# The Tyrosine–Glutamate Face of a Dihydroneopterin Aldolase

Two tyrosines followed directly by three glutamates give this target site its character: aromatic rings beside a dense patch of negative charge. The site belongs to 7,8-dihydroneopterin aldolase, an enzyme of folate biosynthesis, here from the Bacteroidota/Chlorobiota group. The binder is a 69-residue minibinder. Every structure and every outcome below is computed, not measured, and any of them may be mistaken.

Target sequence: MDKLTLKGLRFHAPHGYYEEERIEGNDFEVDLVFYADLSEAGRSDDLSQTIDYQKAETAVKNIMEGTSVKLIETLTLRIGEQVFETFPNLQKLEVSVRKMEPPIETKAEYSEVQMTWTR

Starting binder sequence: QLTPEDRRVFAAQERMRLRMLSEGFSPEHTSDYIGRRRRKYEARKAARLAASGGMSPSAAKKAKARRRR

This is the structural model for those sequences.
């Protein structure tokens, strides 16, 4: 099964557990992995035969720049539900949301939630 | 010179520092974390000014150095 990936979509947005960090906002990265047969698009060189990932990017942007939330689980769930609904023929979707440099005692590059939708 | 936005952000960063200390984070880690947030804020501010055309000398220098690769 072939896949198309949008990796490392970057956002600065007011999501976070602490109110103080939401005022300034935090940095996030989002990955979308679309599982589908891509061979027909490759043979035809036809944009209409592939995944219109600009629609997906728009959905991600609207959620990331929309209502402030506390948990990256919430962002991940909303993104996945919206994107999977947008592509009703898609067999599988993986969504990852990373909160960069979370406020935890051990220095970490990010915390990440990944969720999967399957038909 | 501090804008109203700068004052709001810096105040929020100070409140976050105090919140982390109150929750038991080490002073060293807390100072490092807040320092990194301050530097990121200044970088975003500089990039925003360059993109809007309302340039400070510092932002203009960074914008000119921001070449297409």
């Amino acid at each position: 099964m072939d896949k198309l990936t949008l990796k490392g979509l970057r956002f600065h947005a007011p999501h976070g557990y602490y109110e103080e960090e939401r005022i300034e906002g935090n940095d996030f990265e989002v990955d979308l992995v679309f599982y589908a047969d891509l061979s027909e698009a490759g043979r035809s060189d036809d944009l209409s035969q592939t995944i219109d990932y600009q629609k997906a990017e728009t959905a991600v942007k609207n959620i990331m720049e929309g209502t402030s939330v506390k948990l990256i689980e919430t962002l991940t769930l909303r993104i996945g539900e919206q994107v999977f609904e947008t592509f009703p023929n898609l067999q599988k979707l993986e969504v990852s949301v990373r909160k960069m440099e979370p406020p935890i005692e051990t220095k970490a590059e990010y915390s990440e939630v990944q969720m999967t939708w399957t038909r | 010179q501090l804008t109203p936005e700068d004052r709001r952000v810096f105040a929020a960063q100070e409140r976050m520092r105090l919140r982390m200390l109150s929750e038991g984070f080490s002073p060293e880690h807390t100072s490092d974390y807040i320092g990194r947030r301050r530097r990121k804020y200044e970088a975003r501010k500089a990039a925003r000014l360059a993109a809007s055309g309302g340039m400070s000398p510092s932002a203009a220098k960074k914008a000119k150095a921001r070449r297409r690769r």

The tyrosines are the target's Y17 and Y18, and the glutamates are E19, E20 and E21. Close by lie I23, E24, N26 and D27, the strand residue H12, and a loop running from E101 through P102, P103, I104 and E105 to K107. In the starting model, the binder's helix 1 lies along the tyrosine–glutamate stretch. Its F25 and S26, in the loop between the helices, meet P103 to E105, and its helix 2 spans the distance from that loop to H12. Each step below changes one or more binder residues and is compared with the working design, the best found so far.

## The loop from P103 to K107

The first step makes the mutation H29→F near the start of helix 2. It is expected to help, and it is carried forward. H29 hydrogen-bonds through its side chain to the backbone of I104 and E105 and also rests against both residues. F29 gives up those hydrogen bonds but touches P103, I104, E105 and K107. A less polar ring probably suits the proline and isoleucine better.

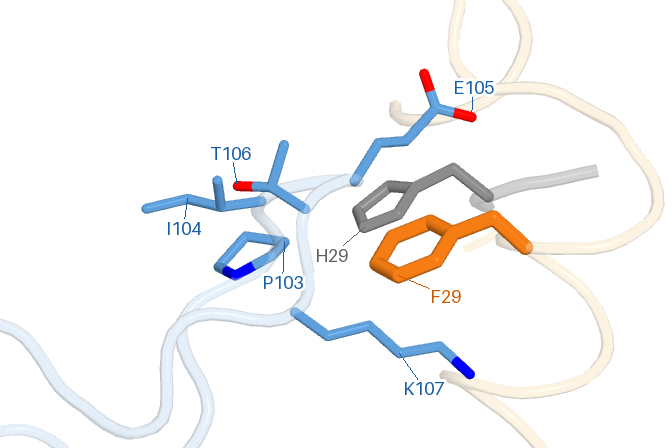
Binder mutation H29→F, with the old side chain in gray, the new one in orange and target residues P103, I104, E105, T106 and K107 in blue. Each close-up shows one of several predicted models, with close polar atoms joined by dashes; only those that persist from model to model count as bonds in the text.

## The surface of E20 and I23

The next step is A12→V in helix 1. The calculation sees no real difference, so the working design keeps A12. Alanine and valine both sit against the target's E20 and I23. Elsewhere, the binder's R15 gains a salt bridge with E19, while Y33 loses its hydrogen bond to the backbone of E101 and its contact with P102. These gains and losses may roughly cancel.

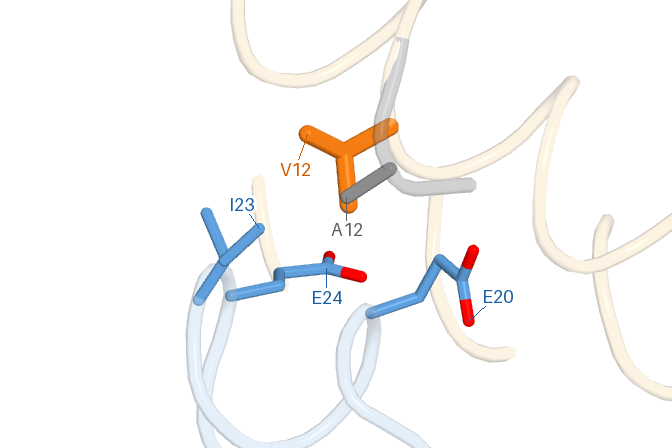
Binder mutation A12→V beside target residues E20, I23 and E24.

The same position changes again in A12→H/R67→L. Predicted affinity is far lower, and neither mutation is kept. The new histidine still touches I23 but no longer E20, and the binder's Y33 again loses its contacts with E101 and P102. Residue 67 has no steady contact with the target before or after. The larger, more polar histidine may fit poorly beside I23, though the pair was not separated.

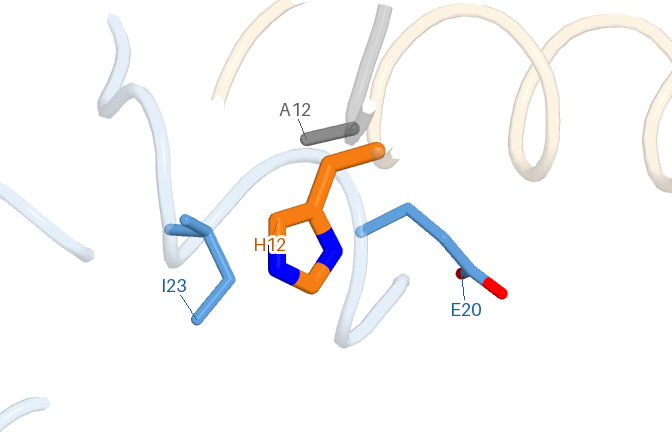
Binder mutation A12→H beside target residues E20 and I23.

## The charged edge from H12 to E101

Further along helix 2, the step K40→Q/Y41→M/R67→E is disfavored by the calculation, and the working design stands. K40 forms salt bridges with the target's D27 and E101, whereas Q40 keeps only a hydrogen bond to E101. Y41 has at most a marginal contact with E24, and M41 has none that lasts. Losing the positive charge at position 40 is a plausible cause, but the three mutations came together.

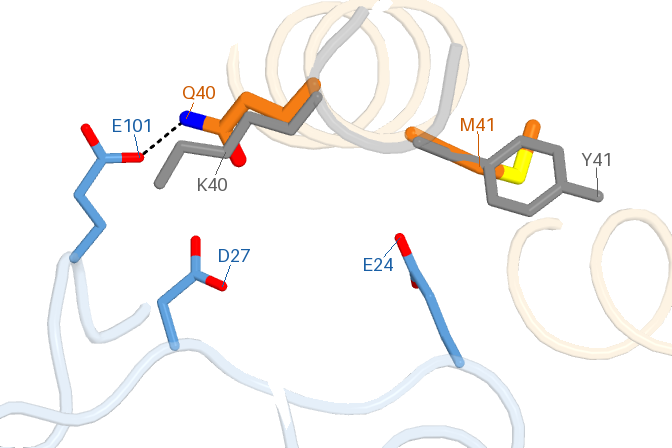
Binder mutations K40→Q and Y41→M near target residues E24, D27 and E101.

The step E23→M/R44→K/R67→A is also predicted to weaken binding, and it is set aside. M23 stays against the target's Y18 but cannot keep the hydrogen bond that E23 makes there. R44 contacts H12, hydrogen-bonds to it and pairs with E24; K44 keeps the hydrogen bond but pairs with D27 instead. Since K44 is still charged, the lost polar contact at Y18 may matter, but the step cannot assign the effect.

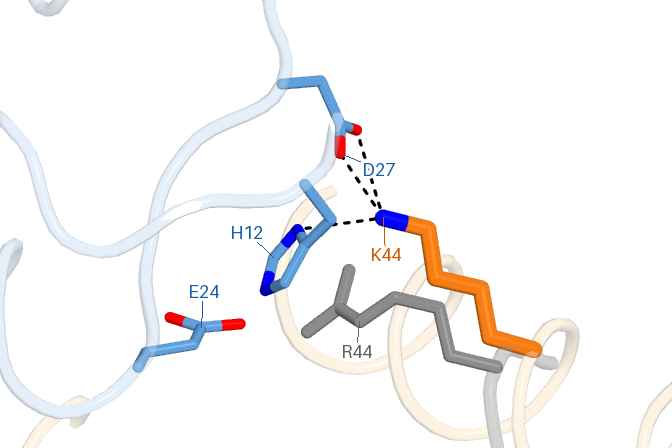
Binder mutation R44→K near target residues H12, E24 and D27.

## The stretch from E101 to P103

The step F25→I/Y33→F/R67→P leaves predicted binding about where it was, and the working design is unchanged. I25 keeps its contact with E105 but loses P103. F33 stays against P102 and P103 without the hydrogen bond that Y33 makes to the backbone of E101. The binder's M20 now reaches P103, which perhaps makes up for some of the lost contact.

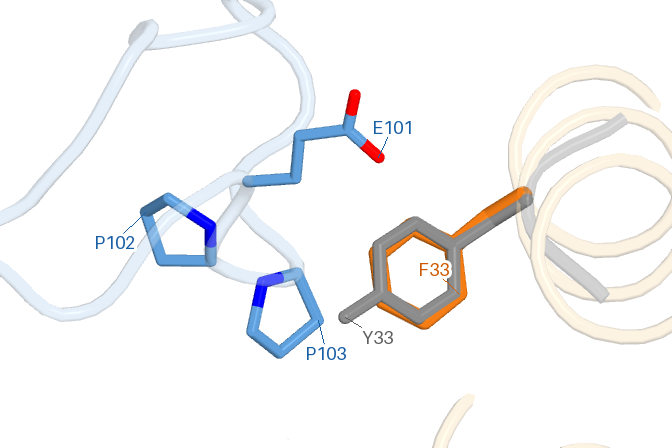
Binder mutation Y33→F near target residues E101, P102 and P103.

## The acidic face from E20 to D27

Helix 1 and helix 2 both change in A12→N/Y41→E/R44→F. The modelled interface deteriorates, and none of the three is retained. N12 adds a hydrogen bond to the backbone of E20 while still touching E20 and I23. E41, however, brings a negative charge close to the target's E24, and F44 keeps contact with H12 but loses the salt bridge with E24. Unfavorable charge around E24 is a likely contributor, though the individual effects stay mixed.

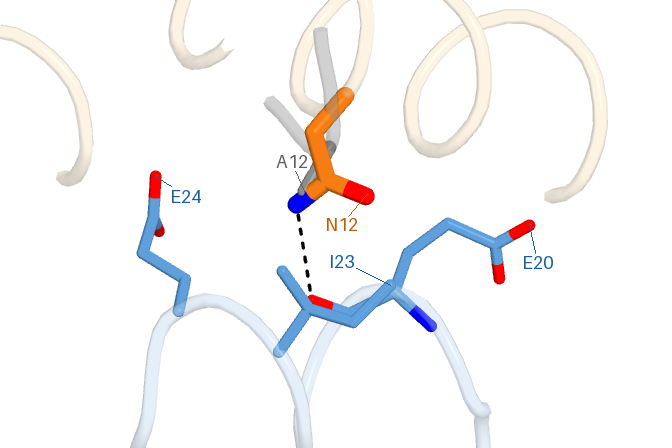
Binder mutation A12→N beside target residues E20, I23 and E24.

In the step Q13→Y/M16→K/K40→Y, predicted affinity falls a long way, and the working design remains as it was. Before the change, Q13 hydrogen-bonds to E24, M16 touches E20 and E21, and K40 pairs with D27 and E101. Afterwards the model no longer places the binder reliably, so there are no new contacts to interpret. The cause remains open.

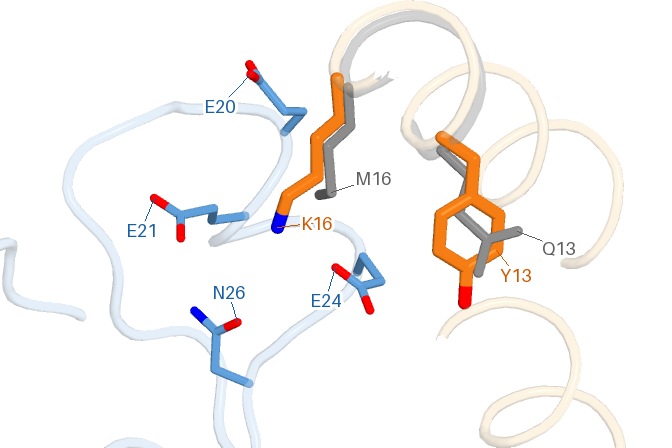
Binder mutations Q13→Y and M16→K near target residues E20, E21, E24 and N26.

The step V9→I/A12→V is favored by the calculation, and both mutations enter the working design. I9 meets E24 just as V9 does, and V12 touches E20 and I23 just as A12 does. Some contacts are even lost, among them those of the binder's Y33 with E101 and P102. The listed contacts therefore do not explain the gain. A12→V alone makes no clear difference, so the benefit appears only with the pair.

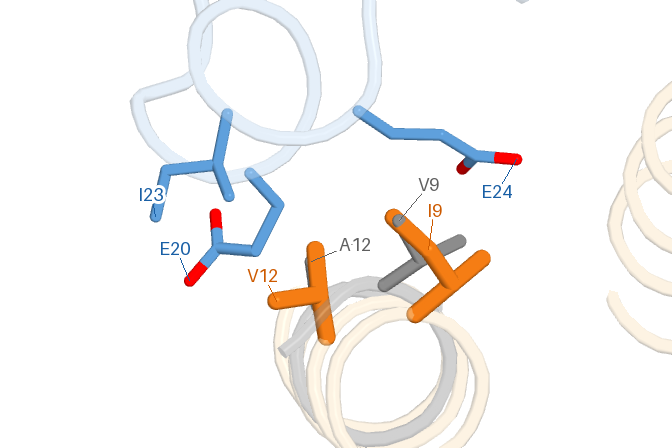
Binder mutations V9→I and A12→V beside target residues E20, I23 and E24.

Next comes I9→V/R19→E/R37→K, which returns position 9 to its original valine. Binding is predicted to strengthen, and all three mutations are carried forward. R19 touches the target's Y18 and pairs with E20; the binder's new E19 keeps only the contact with Y18. R37 pairs with E24, while K37 pairs with E20 and keeps its hydrogen bonds to N26 and the backbone of G25. K37 may thus replace the charge pairing that R19 gives up, but the step does not show which mutation helps.

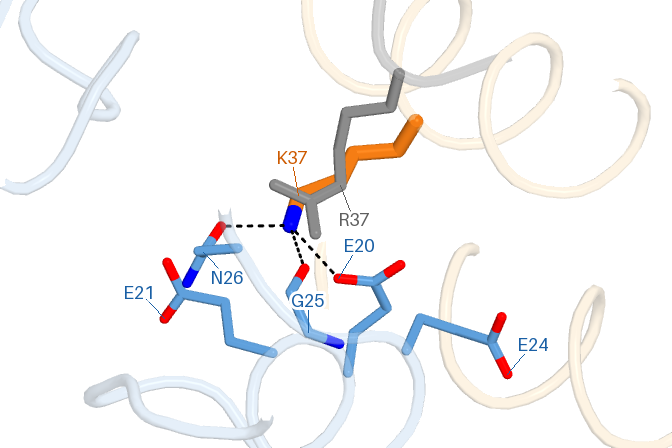
Binder mutation R37→K near target residues E20, E21, E24, G25 and N26.

## The P103–K107 loop and the start of helix 2

On this new background, F29→H is tested alone. The change is expected to hurt, and F29 stays. H29 recovers a hydrogen bond to the backbone of E105 but loses contact with P103, I104 and K107. This mirrors the first step, and again the less polar ring seems to suit the loop better.

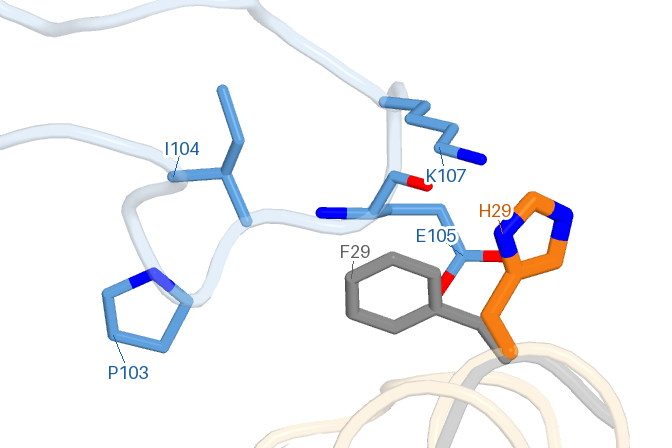
Binder mutation F29→H near target residues P103, I104, E105 and K107.

The single mutation F29→K meets a much harsher verdict: predicted binding weakens greatly, and the working design is untouched. K29 touches only E105, and although the binder's M16 and M20 now reach P103, this does not rescue the prediction. A charged, flexible chain is probably a poor substitute for an aromatic ring against P103 and I104.

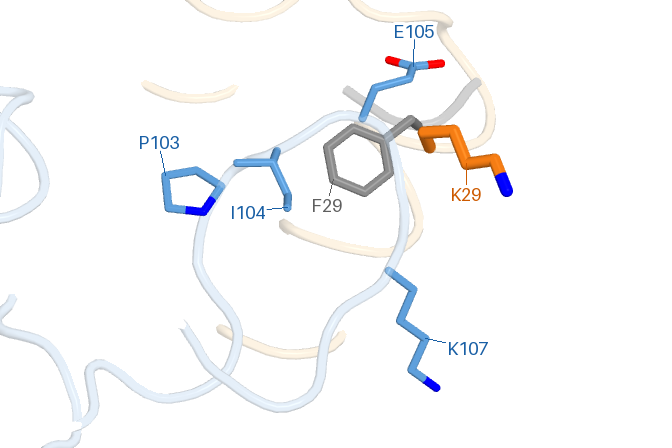
Binder mutation F29→K near target residues P103, I104, E105 and K107.

## Around Y17 and Y18

M20→Y, again a single mutation, lies in helix 1. The modelled interface deteriorates sharply, and M20 is kept. Y20 still touches the target's Y18 and even adds P103, so its own contacts do not account for the result. Nearby, V9 loses E24, and V12 exchanges E19 and E20 for E24. The bulkier ring may disturb how the helix sits.

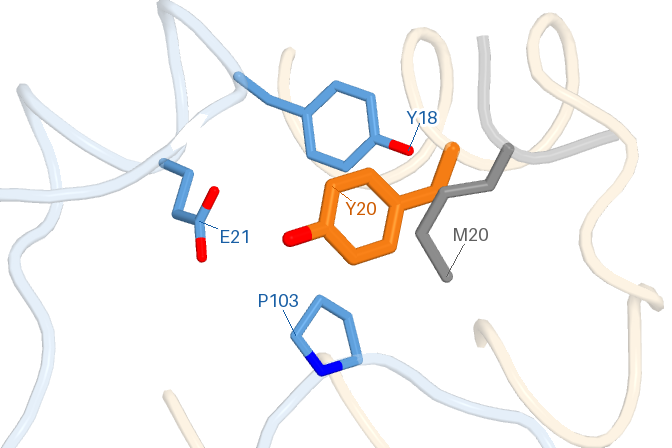
Binder mutation M20→Y near target residues Y18, E21 and P103.

The step E19→D/E23→A/S26→N is disfavored, and the working design carries on without it. The binder's D19 still touches Y18, but A23 loses both the contact and the hydrogen bond that E23 makes with that tyrosine. N26 keeps the hydrogen bond from its backbone to E105 but not the one from its side chain. The loss of polar contacts is a reasonable explanation, shared among mutations that cannot be separated.

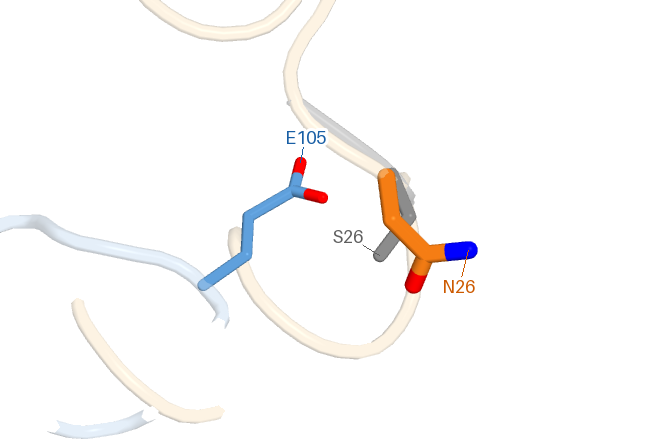
Binder mutation S26→N near target residue E105.

With M16→K/F29→Y/K37→Y, predicted affinity is far lower, and no mutation is adopted. K16 gains a salt bridge with E20 but loses Y18 and E21. Y29 keeps I104 and E105, with a hydrogen bond to the backbone of E105, but loses P103 and K107. Y37 touches E20, E21 and E24 without the salt bridge or hydrogen bonds of K37. The whole binder also shifts on the target, which blurs any single cause.

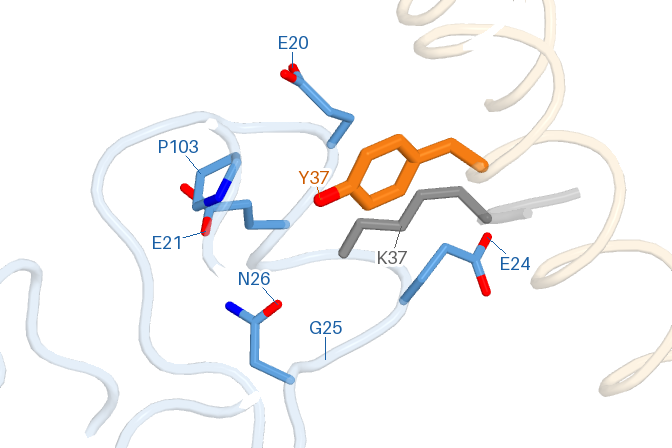
Binder mutation K37→Y near target residues E20, E21, E24, G25, N26 and P103.

The step Q13→M/R15→Q/E23→R is likewise predicted to weaken binding greatly, and the working design stands. M13 touches E20 without the hydrogen bond of Q13, and Q15 loses the salt bridge of R15 with the target's E19. R23 leaves Y18 for Y17. Fewer polar and charged pairings with the glutamates may explain much of the drop, though the shares are unknown.

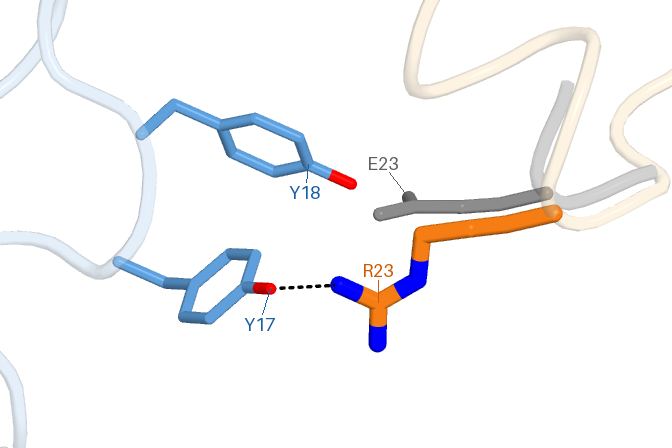
Binder mutation E23→R near target residues Y17 and Y18.

## The complete interface

The best design overall is therefore the one reached with I9→V/R19→E/R37→K. Relative to the start it carries A12→V, R19→E, H29→F and R37→K, and its predicted affinity is far higher.

Final binder sequence: QLTPEDRRVFAVQERMRLEMLSEGFSPEFTSDYIGRKRRKYEARKAARLAASGGMSPSAAKKAKARRRR

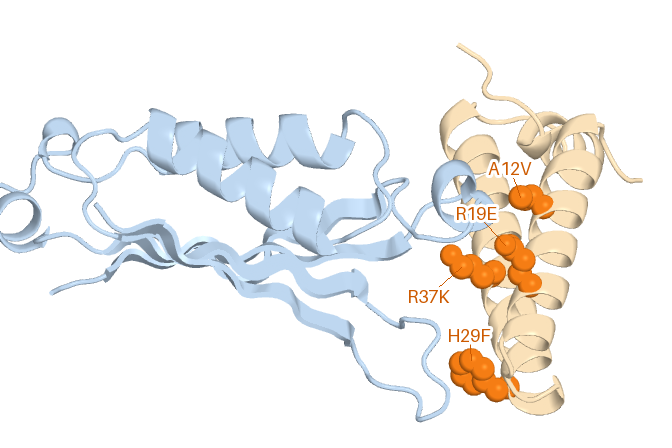
The whole final complex, with the target in pale blue, the binder in pale orange and the side chains that differ from the start as orange spheres.

## What this target wants from a binder

The clearest preference is at position 29, facing P103, I104, E105 and K107. The predictions favor phenylalanine there over histidine in both directions of exchange, and strongly over lysine. Tyrosine appears only in a poor combination, so its own effect is unknown.

Against E20 and I23, they favor a small, apolar residue at position 12. Valine matches alanine when tested alone and belongs to a better pair with V9→I, while histidine and asparagine occur only in weaker combinations. Position 9 accepts valine or isoleucine. Methionine is clearly preferred to tyrosine at position 20, and lysine at position 16 appears only in steps that fare much worse.

Around the glutamates, the predictions favor keeping positive charge on the binder at positions 15, 37, 40 and 44, where every uncharged replacement comes in a losing combination. Charge is not a universal rule, however: the binder's E19 sits in the best design beside Y18. Retaining Q13, and E23 with its hydrogen bond to Y18, also looks prudent, as does S26 beside E105, though none of these was tested alone. What to avoid, on this evidence, is a charged chain in place of F29, a bulky ring at position 20 and the loss of several polar pairings at once.